An arginine stands among the mostly hydrophobic side chains of this site on DndE, an archaeal DNA sulfur modification protein, and offers a positive charge to any binder that settles there. The binder here is a helical minibinder of 63 residues. Every structure and every change in binding described below is a computed prediction, and none comes from measurement.

Target sequence: MKWTKLKTDISLIQVKWMLTKLKISEEMSEYLDYLSNKLGLRRNIICRLAVGRSLAEVKSVKDFKPKNSSGFEFNRYTLTGESDSIFKALINQHEGRKLTDDQYFPKFLRNHIERGVVLLYEEYEKINSPVDFLVGLVDFNKY

Starting binder sequence: MSEEEEEKRKKLGEFLVQFIILVDIADKDDKEIKEAAEKVKELVDIEERFEYLKEVLKKYFKN

The two are predicted to dock like this:
């Protein structure tokens, strides 16, 4: 194998790897760890709940501005699991249009996580009970 | 923003939250839970998915 081809193959792998990475802000990482400890759930599961919580908000996240990208890093399919197509479909439906894959990930997915983590944190602080909080998430109208 | 649009987005959020609770938090070894997760993937209409998930979760959380 020629060195030039090997360098090209490594670069393509690195680009693909970068396209599967999502970083959130330091502040949201702190909230995420707080919730993870309080609820006894892994960070990726909290992120998935956060997307759901953010989708309940009317406003698009297209203009959301994270403070930085210095917090936790997630691999796309570790983050969404076997449900990535469902996340993408619901985010598209929330926007009212089909996003390109590059728009959906990482920008729109990250922005929904960022907004959702704040909302989950604020709501947990009002309830301060893991069980009551999770039950309340099942039906937003009951709370 | 119209009240109808607000309700649509609320339902999207409720669906995803209920789905994540079903597949990631509820007992994954339960045969009924596994079957529910596969059934939800087959439903096309968001309202059908929502109503089905609510019924499964009601049963699950009663225990």
């Amino acid at each position: 194998m020629k060195w030039t081809k090997l360098k090209t193959d490594i670069s393509l792998i690195q680009v693909k790897w970068m396209l599967t990475k999502l970083k959130i802000s330091e502040e949201m990482s702190e909230y995420l760890d707080y919730l993870s400890n309080k609820l006894g759930l892994r960070r990726n599961i909290i992120c998935r709940l956060a997307v759901g919580r953010s989708l309940a908000e009317v406003k698009s996240v297209k203009d959301f501005k994270p403070k930085n990208s210095s917090g936790f890093e997630f691999n796309r399919y570790t983050l969404t699991g076997e449900s990535d197509s469902i996340f993408k479909a619901l985010i598209n439906q929330h926007e009212g249009r089909k996003l390109t894959d590059d728009q959906y990930f990482p920008k729109f997915l990250r922005n929904h996580i960022e907004r959702g983590v704040v909302l989950l944190y604020e709501e947990y602080e009002k309830i301060n009970s893991p069980v009551d909080f999770l039950v309340g998430l099942v039906d937003f109208n009951k709370y | 923003m119209s009240e109808e649009e607000e309700e649509k987005r609320k339902k999207l959020g409720e669906f995803l939250v209920q789905f994540i609770i079903l597949v990631d938090i509820a007992d994954k070894d339960d045969k009924e839970i596994k079957e529910a997760a596969e059934k939800v993937k087959e439903l096309v209409d968001i309202e059908e998915r929502f109503e089905y998930l609510k019924e499964v979760l009601k049963k699950y959380f009663k225990n």

At the start, the binder's first helix makes most of the contacts. Its Leu16, Val17, Ile20 and Ile25 lie along a target surface that includes Ile45, Leu49, Gly52, Phe87, Leu90 and Leu137, and its Asp24 forms a salt bridge with that arginine, Arg48. Each candidate is made from, and compared with, the best design so far, called the parent. All edits are to the binder.

The first candidate is p.Gln18Met/p.Ile25Thr. In the parent's first helix, Gln18 hydrogen bonds to the backbone of target Val138, and Ile25 rests against target Leu41, Ile45 and Leu49. The pair is predicted to diminish binding and is dropped. Met18 only grazes target Phe140, and Thr25 holds no lasting contact. Either the missing hydrogen bond or the lost hydrophobic packing could be responsible.

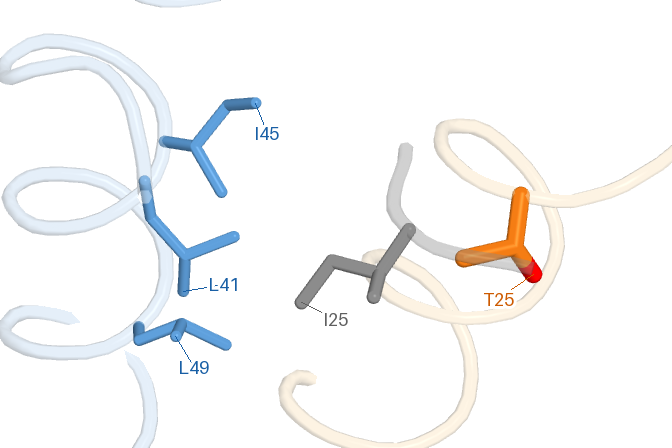
The p.Ile25Thr edit beside target Leu41, Ile45 and Leu49, with the old side chain gray, the new one orange and target residues blue. The close-ups each come from a single predicted structure, whose polar contacts are dashed; some don't hold up in repeat predictions, and the text doesn't count them.

Next comes p.Glu6Lys/p.Arg9Gln/p.Lys58Val. In the first helix, Glu6 touches target Val58, while Arg9 contacts target Val58 and His94 and hydrogen bonds to the backbone of each. The binder's own Lys58, in the third helix, has no steady partner. This candidate is expected to be a stronger binder and becomes the parent. Lys6 still meets target Val58, Gln9 keeps the His94 bond, and the new binder Val58 brushes target Val138. Binder Lys54 also reaches target Asp139. A better seated third helix may contribute, but the edits cannot be separated here.

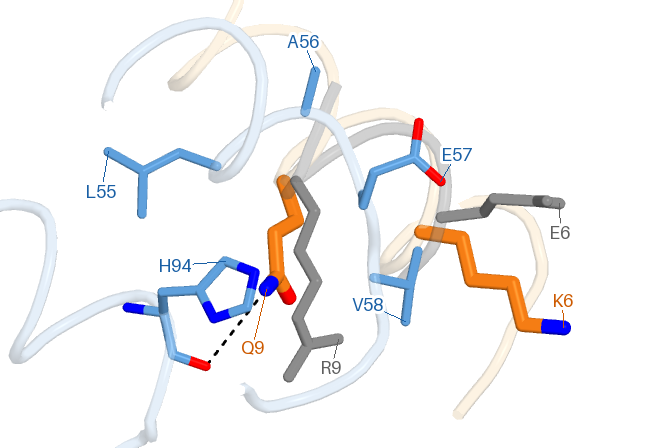
The p.Arg9Gln and p.Glu6Lys edits with target Leu55, Ala56, Glu57, Val58 and His94.

The edit p.Val44Lys changes a loop residue that makes no steady contact with the target. It is predicted to be helpful and is carried forward. Lys44 makes none either, though binder Gln18 now leans on target Val138 and binder Phe50 on target Phe140. Lysine may suit a solvent-facing loop better than valine does, with an indirect effect on the interface.

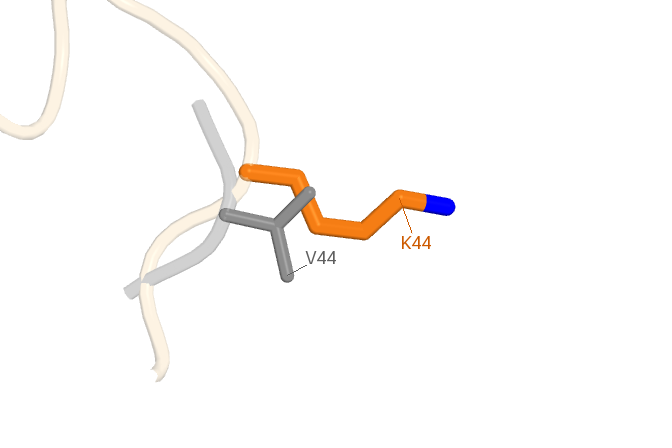
The p.Val44Lys edit, with no target residue near enough to draw.

In p.Leu16Lys, the original leucine sits midway along the first helix against target Val51, Gly52, Phe87 and Leu90. The candidate is expected to be a much weaker binder, and it cannot be placed on the target with confidence. The likely cause is the cost of burying a charge among nonpolar residues.

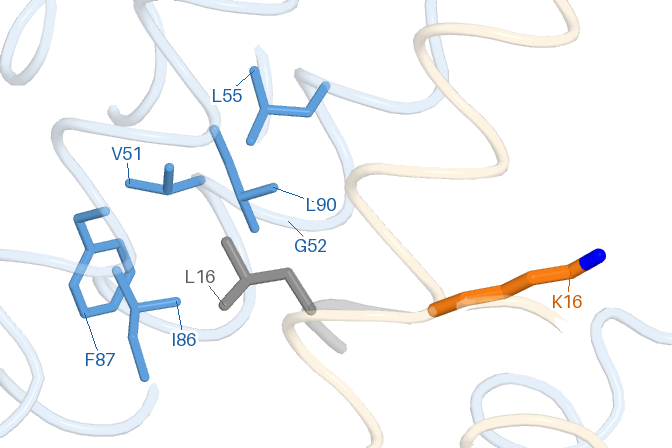
The p.Leu16Lys variant laid onto the parent's pose, among target Val51, Gly52, Leu55, Ile86, Phe87 and Leu90.

The edit p.Gln9Leu replaces a glutamine that lies against target His94 and hydrogen bonds to its backbone. Leucine here is predicted to diminish binding, so Gln9 stays. Leu9 contacts target Val58 and His94, but its side chain cannot hydrogen bond. Further away, binder Ile21 loses target Leu49 and Val138, binder Phe50 loses target Phe140, and binder Glu14 approaches the like charge of target Asp139. These changes together may outweigh the new packing.

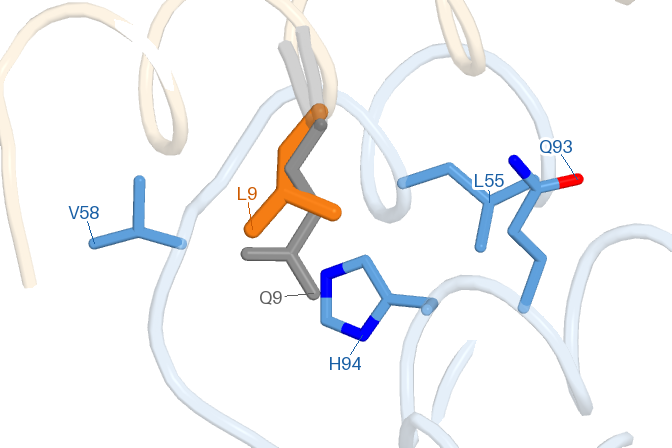
The p.Gln9Leu edit near target Leu55, Val58, Gln93 and His94.

The candidate p.Gln9Glu/p.Lys10Leu/p.Leu16Ser alters the first helix, where Gln9 bonds to target His94, Lys10 touches target Ala56, and Leu16 covers the patch around target Phe87 and Leu90. The combination is predicted to be very harmful. No reliable bound arrangement emerges. A small, polar serine would leave the patch uncovered, which fits the result for lysine at position 16, although the other edits may share the blame.

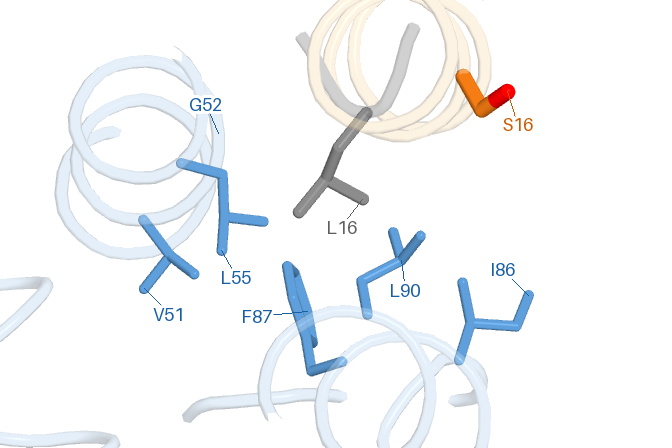
The p.Leu16Ser edit with target Val51, Gly52, Leu55, Ile86, Phe87 and Leu90.

In the second helix, p.Ala37Glu replaces an alanine with no regular target partner. The edit is predicted to boost binding and joins the parent. Glu37 also has no partner, and binder Gln9 loses its hydrogen bond to the backbone of target His94. The contacts do not explain the gain, though they suggest that this bond is dispensable.

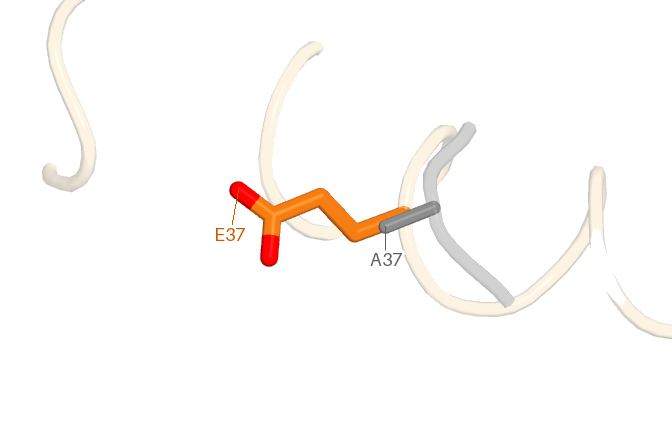
The p.Ala37Glu edit, too far from the target for any of its residues to appear.

With p.Val17Trp, the residue replaced is a first-helix valine nestled against target Gly52, Arg53, Leu137 and Phe140. Tryptophan is predicted to diminish binding sharply, and the binder's position becomes uncertain. Glycine lets a neighbouring helix come very close, so there is probably no room for an indole ring opposite target Gly52.

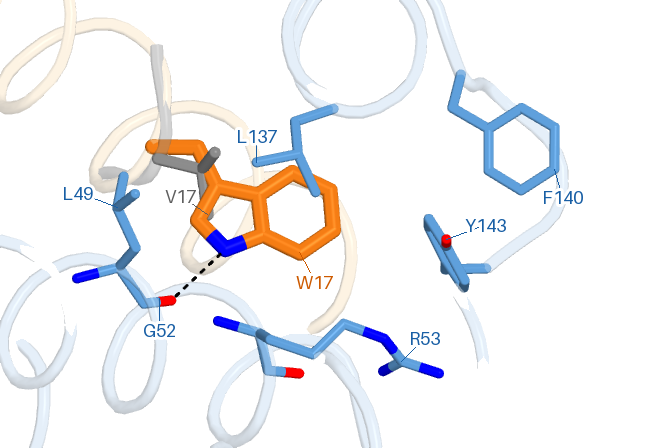
The p.Val17Trp edit amid target Leu49, Gly52, Arg53, Leu137, Phe140 and Tyr143.

One helical turn earlier, p.Gly13Asn changes a glycine that just skims target Gly52, Leu55 and Ala56. The result is expected to be a far weaker binder, with no trustworthy model of the complex. The glycine's light contact probably reflects a tight gap, where an added side chain would push the helices apart.

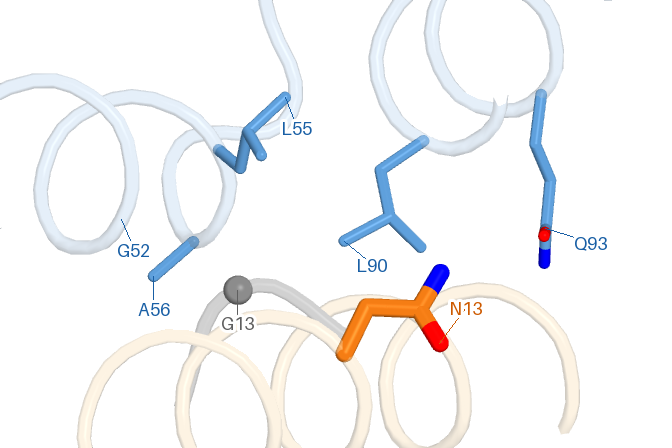
The p.Gly13Asn edit facing target Gly52, Leu55, Ala56, Leu90 and Gln93.

The pair p.Leu57Met/p.Phe61Leu lies in the third helix, where Leu57 rests on target Val138 and Phe61 spans target Leu134, Val135 and Val138. Together the edits are predicted to be very harmful. Met57 keeps its partner, but Leu61 reaches only Leu134 and Val135, and binder Ile21 parts from target Leu49 and Val138. Both replacements are hydrophobic, so the problem is probably one of shape, at either position or both.

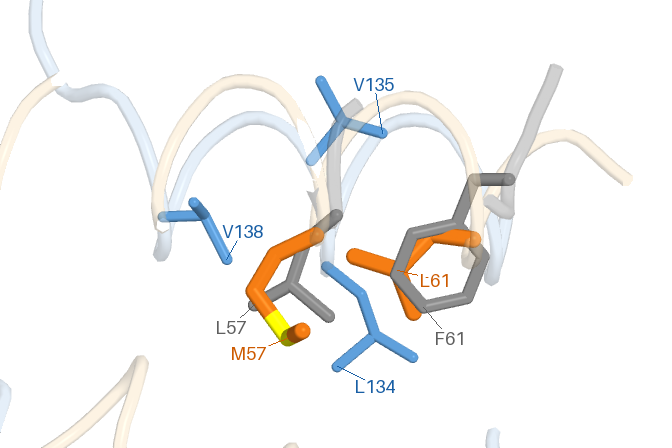
The p.Phe61Leu and p.Leu57Met edits against target Leu134, Val135 and Val138.

Also in the third helix, p.Leu53Asn replaces a leucine in only glancing contact with target Val138. It is predicted to diminish binding greatly. Asn53 has no steady target contact, the binder shifts on the site, and its Phe61 loses target Val135 and Val138. Leu53 may support the binder's own core, holding the third helix where its neighbours can reach the target.

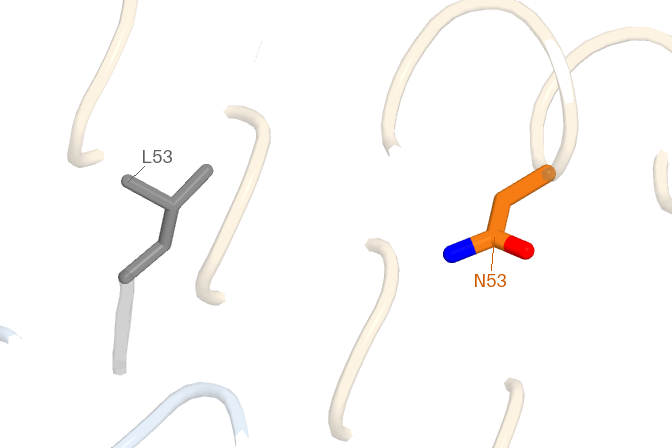
The p.Leu53Asn edit, with the parent laid onto the new pose and no target residue close enough to draw.

The edit p.Phe61Asn exchanges the aromatic ring lying across target Leu134, Val135 and Val138 for a short amide. This candidate is expected to be a much weaker binder. Asn61 scarcely reaches Val135, binder Lys54 loses its packing against target Asp139, and binder Ile21 loses target Leu49. This nonpolar stretch of the target appears to need a broad hydrophobic cover.

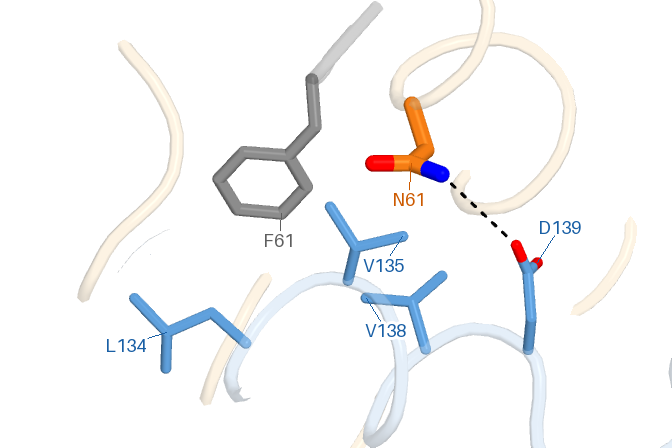
The p.Phe61Asn edit beside target Leu134, Val135, Val138 and Asp139.

In p.Lys54Leu, the original third-helix lysine lies against target Asp139 and forms a salt bridge with it. The edit is predicted to be harmful and is not kept. Leu54 touches target Val138 and Asp139, but the salt bridge is gone, and binder Ile21 loses target Leu49 and Val138. A carboxylate is probably better served by a polar neighbour than by a hydrocarbon one.

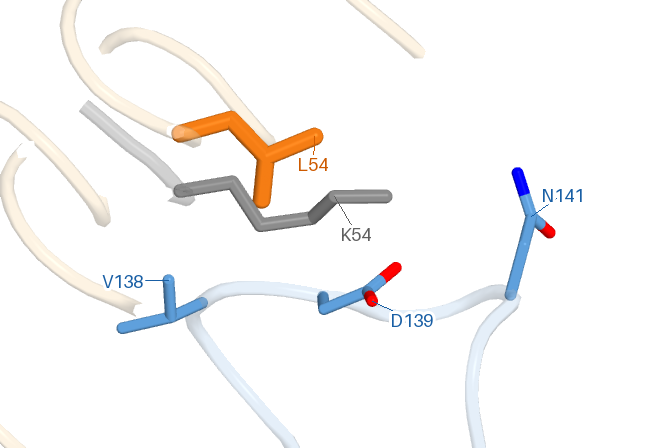
The p.Lys54Leu edit with target Val138, Asp139 and Asn141.

The candidate p.Val17Phe/p.Phe19Leu/p.Ile25Trp returns to the first helix. Val17 meets target Gly52, Arg53, Leu137 and Phe140, Phe19 meets target Ile86, and Ile25 meets target Leu41, Ile45 and Leu49. The set is predicted to diminish binding severely, and it yields no dependable placement. Crowding at position 17 would agree with the tryptophan result, but the effects at positions 19 and 25 are not isolated.

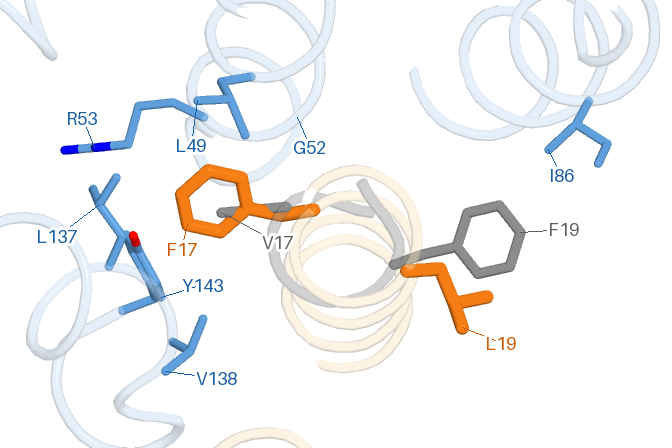
The p.Val17Phe and p.Phe19Leu edits among target Leu49, Gly52, Arg53, Ile86, Leu137, Val138 and Tyr143.

The edit p.Leu57Ala shortens the third-helix side chain that rests on target Val138. Alanine is predicted to be very harmful. It still touches Val138, but binder Phe61 no longer does, and binder Ile21 loses target Leu49. The leucine's bulk may organize the surrounding hydrophobic cluster as well as make its own contact.

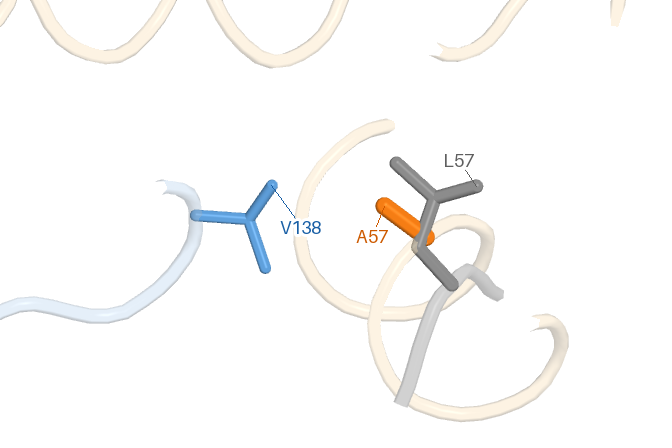
The p.Leu57Ala edit next to target Val138.

At the same position, p.Leu57Met, this time alone, swaps the leucine on target Val138 for a flexible side chain of similar size. The candidate is expected to be a far weaker binder. Met57 retains the contact, while binder Ile21 loses target Leu49 and Val138, and binder Glu14 nears the negative charge of target Asp139. Taken with alanine, this suggests that leucine's branched shape matters. This edit could also account for the earlier p.Leu57Met/p.Phe61Leu result, leaving the effect of Leu61 unknown.

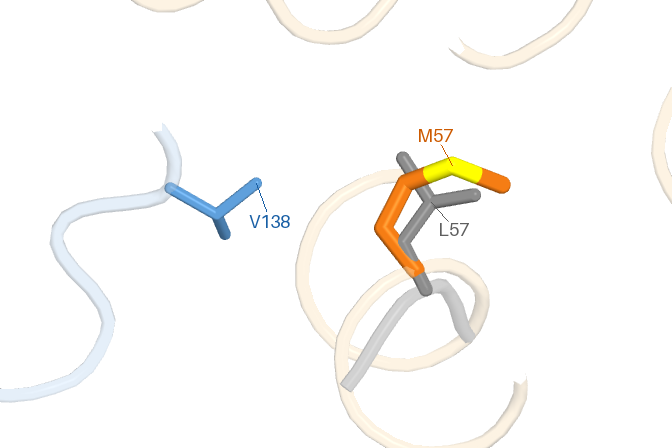
The p.Leu57Met edit against target Val138.

The edit p.Ile20Leu replaces a first-helix isoleucine, lying on target Arg48 and Leu49, with its isomer. It is predicted to diminish binding, and the parent stands. Leu20 keeps those partners and adds target Phe87, yet binder Leu16 loses target Val51, and binder Phe61 loses target Val135 and Val138. Moving the branch point may alter how the binder sits, so that a local gain costs packing elsewhere.

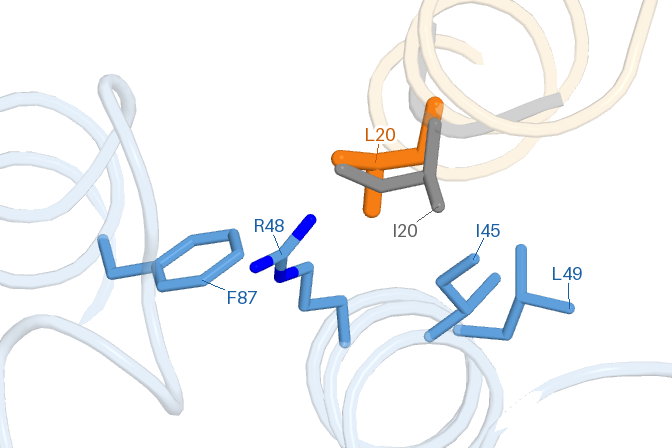
The p.Ile20Leu edit with target Ile45, Arg48, Leu49 and Phe87.

In p.Phe50Met/p.Lys54Asn, both edits fall in the third helix, where Phe50 touches target Phe140 and Lys54 makes the salt bridge to target Asp139. The pair is predicted to boost binding and is carried forward. Met50 stays against Phe140, while Asn54 hydrogen bonds to Asp139 and to the backbone of Phe140. Binder Gln18, Ile20 and Ile21 gain contacts, and binder Leu16, Val17 and Phe19 give some up. The amide's bonds to this target loop plausibly more than replace the salt bridge, though Met50 may also contribute.

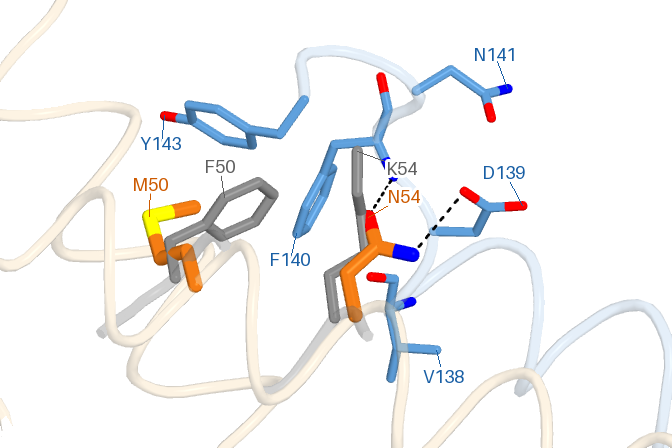
The p.Lys54Asn and p.Phe50Met edits along target Val138, Asp139, Phe140, Asn141 and Tyr143.

The edit p.Val58Lys restores the starting residue at a third-helix position where the binder's valine now lies against target Asp139. The reversal is predicted to be very harmful, so valine stays. Despite its opposite charge, Lys58 forms no lasting contact with the aspartate. Binder Asn54 loses its hydrogen bond to Asp139, and binder Ile21 loses target Leu137 and Val138. A compact side chain here probably helps seat the helix against the target loop.

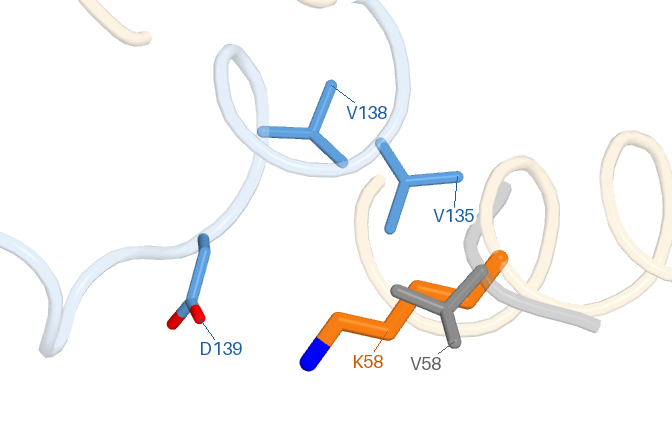
The p.Val58Lys edit near target Val135, Val138 and Asp139.

The best design overall is p.Glu6Lys/p.Arg9Gln/p.Ala37Glu/p.Val44Lys/p.Phe50Met/p.Lys54Asn/p.Lys58Val. It is expected to be a much stronger binder than the starting design, and its interface is modelled with confidence.

Final binder sequence: MSEEEKEKQKKLGEFLVQFIILVDIADKDDKEIKEAEEKVKELKDIEERMEYLNEVLVKYFKN

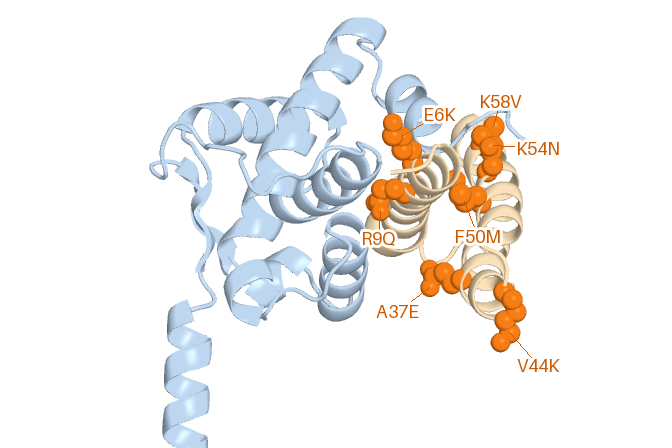
The whole final complex, with the target pale blue, the binder pale orange and the side chains that differ from the start as orange spheres.

Against this target, the predictions favor a closely fitted, hydrophobic face on the binder's first helix. That means glycine at 13 and a compact valine at 17 opposite target Gly52, leucine at 16 over target Phe87 and Leu90, and isoleucines at 20, 21 and 25 around target Leu49. Polar residues border this face, with binder Gln9 and Gln18 bonding to the target backbone and binder Asp24 pairing with target Arg48. Ile21 and Asp24 are never edited, so their roles rest on modelled contacts alone.

On the binder's third helix, the predictions favor Leu57 and Phe61 over target Leu134, Val135 and Val138, with Leu53 in support. Beside target Asp139 and Phe140, they favor valine at 58 and a polar partner at 54, best seen as asparagine together with methionine at 50. Added charge is favored at binder positions 37 and 44, away from the interface. The changes to avoid are polar residues at 16, 53 or 61, added bulk at 13 or 17, leucine at 9 or 54, and lysine at 58. Even conservative hydrophobic swaps at 20 and 57 are predicted to diminish binding.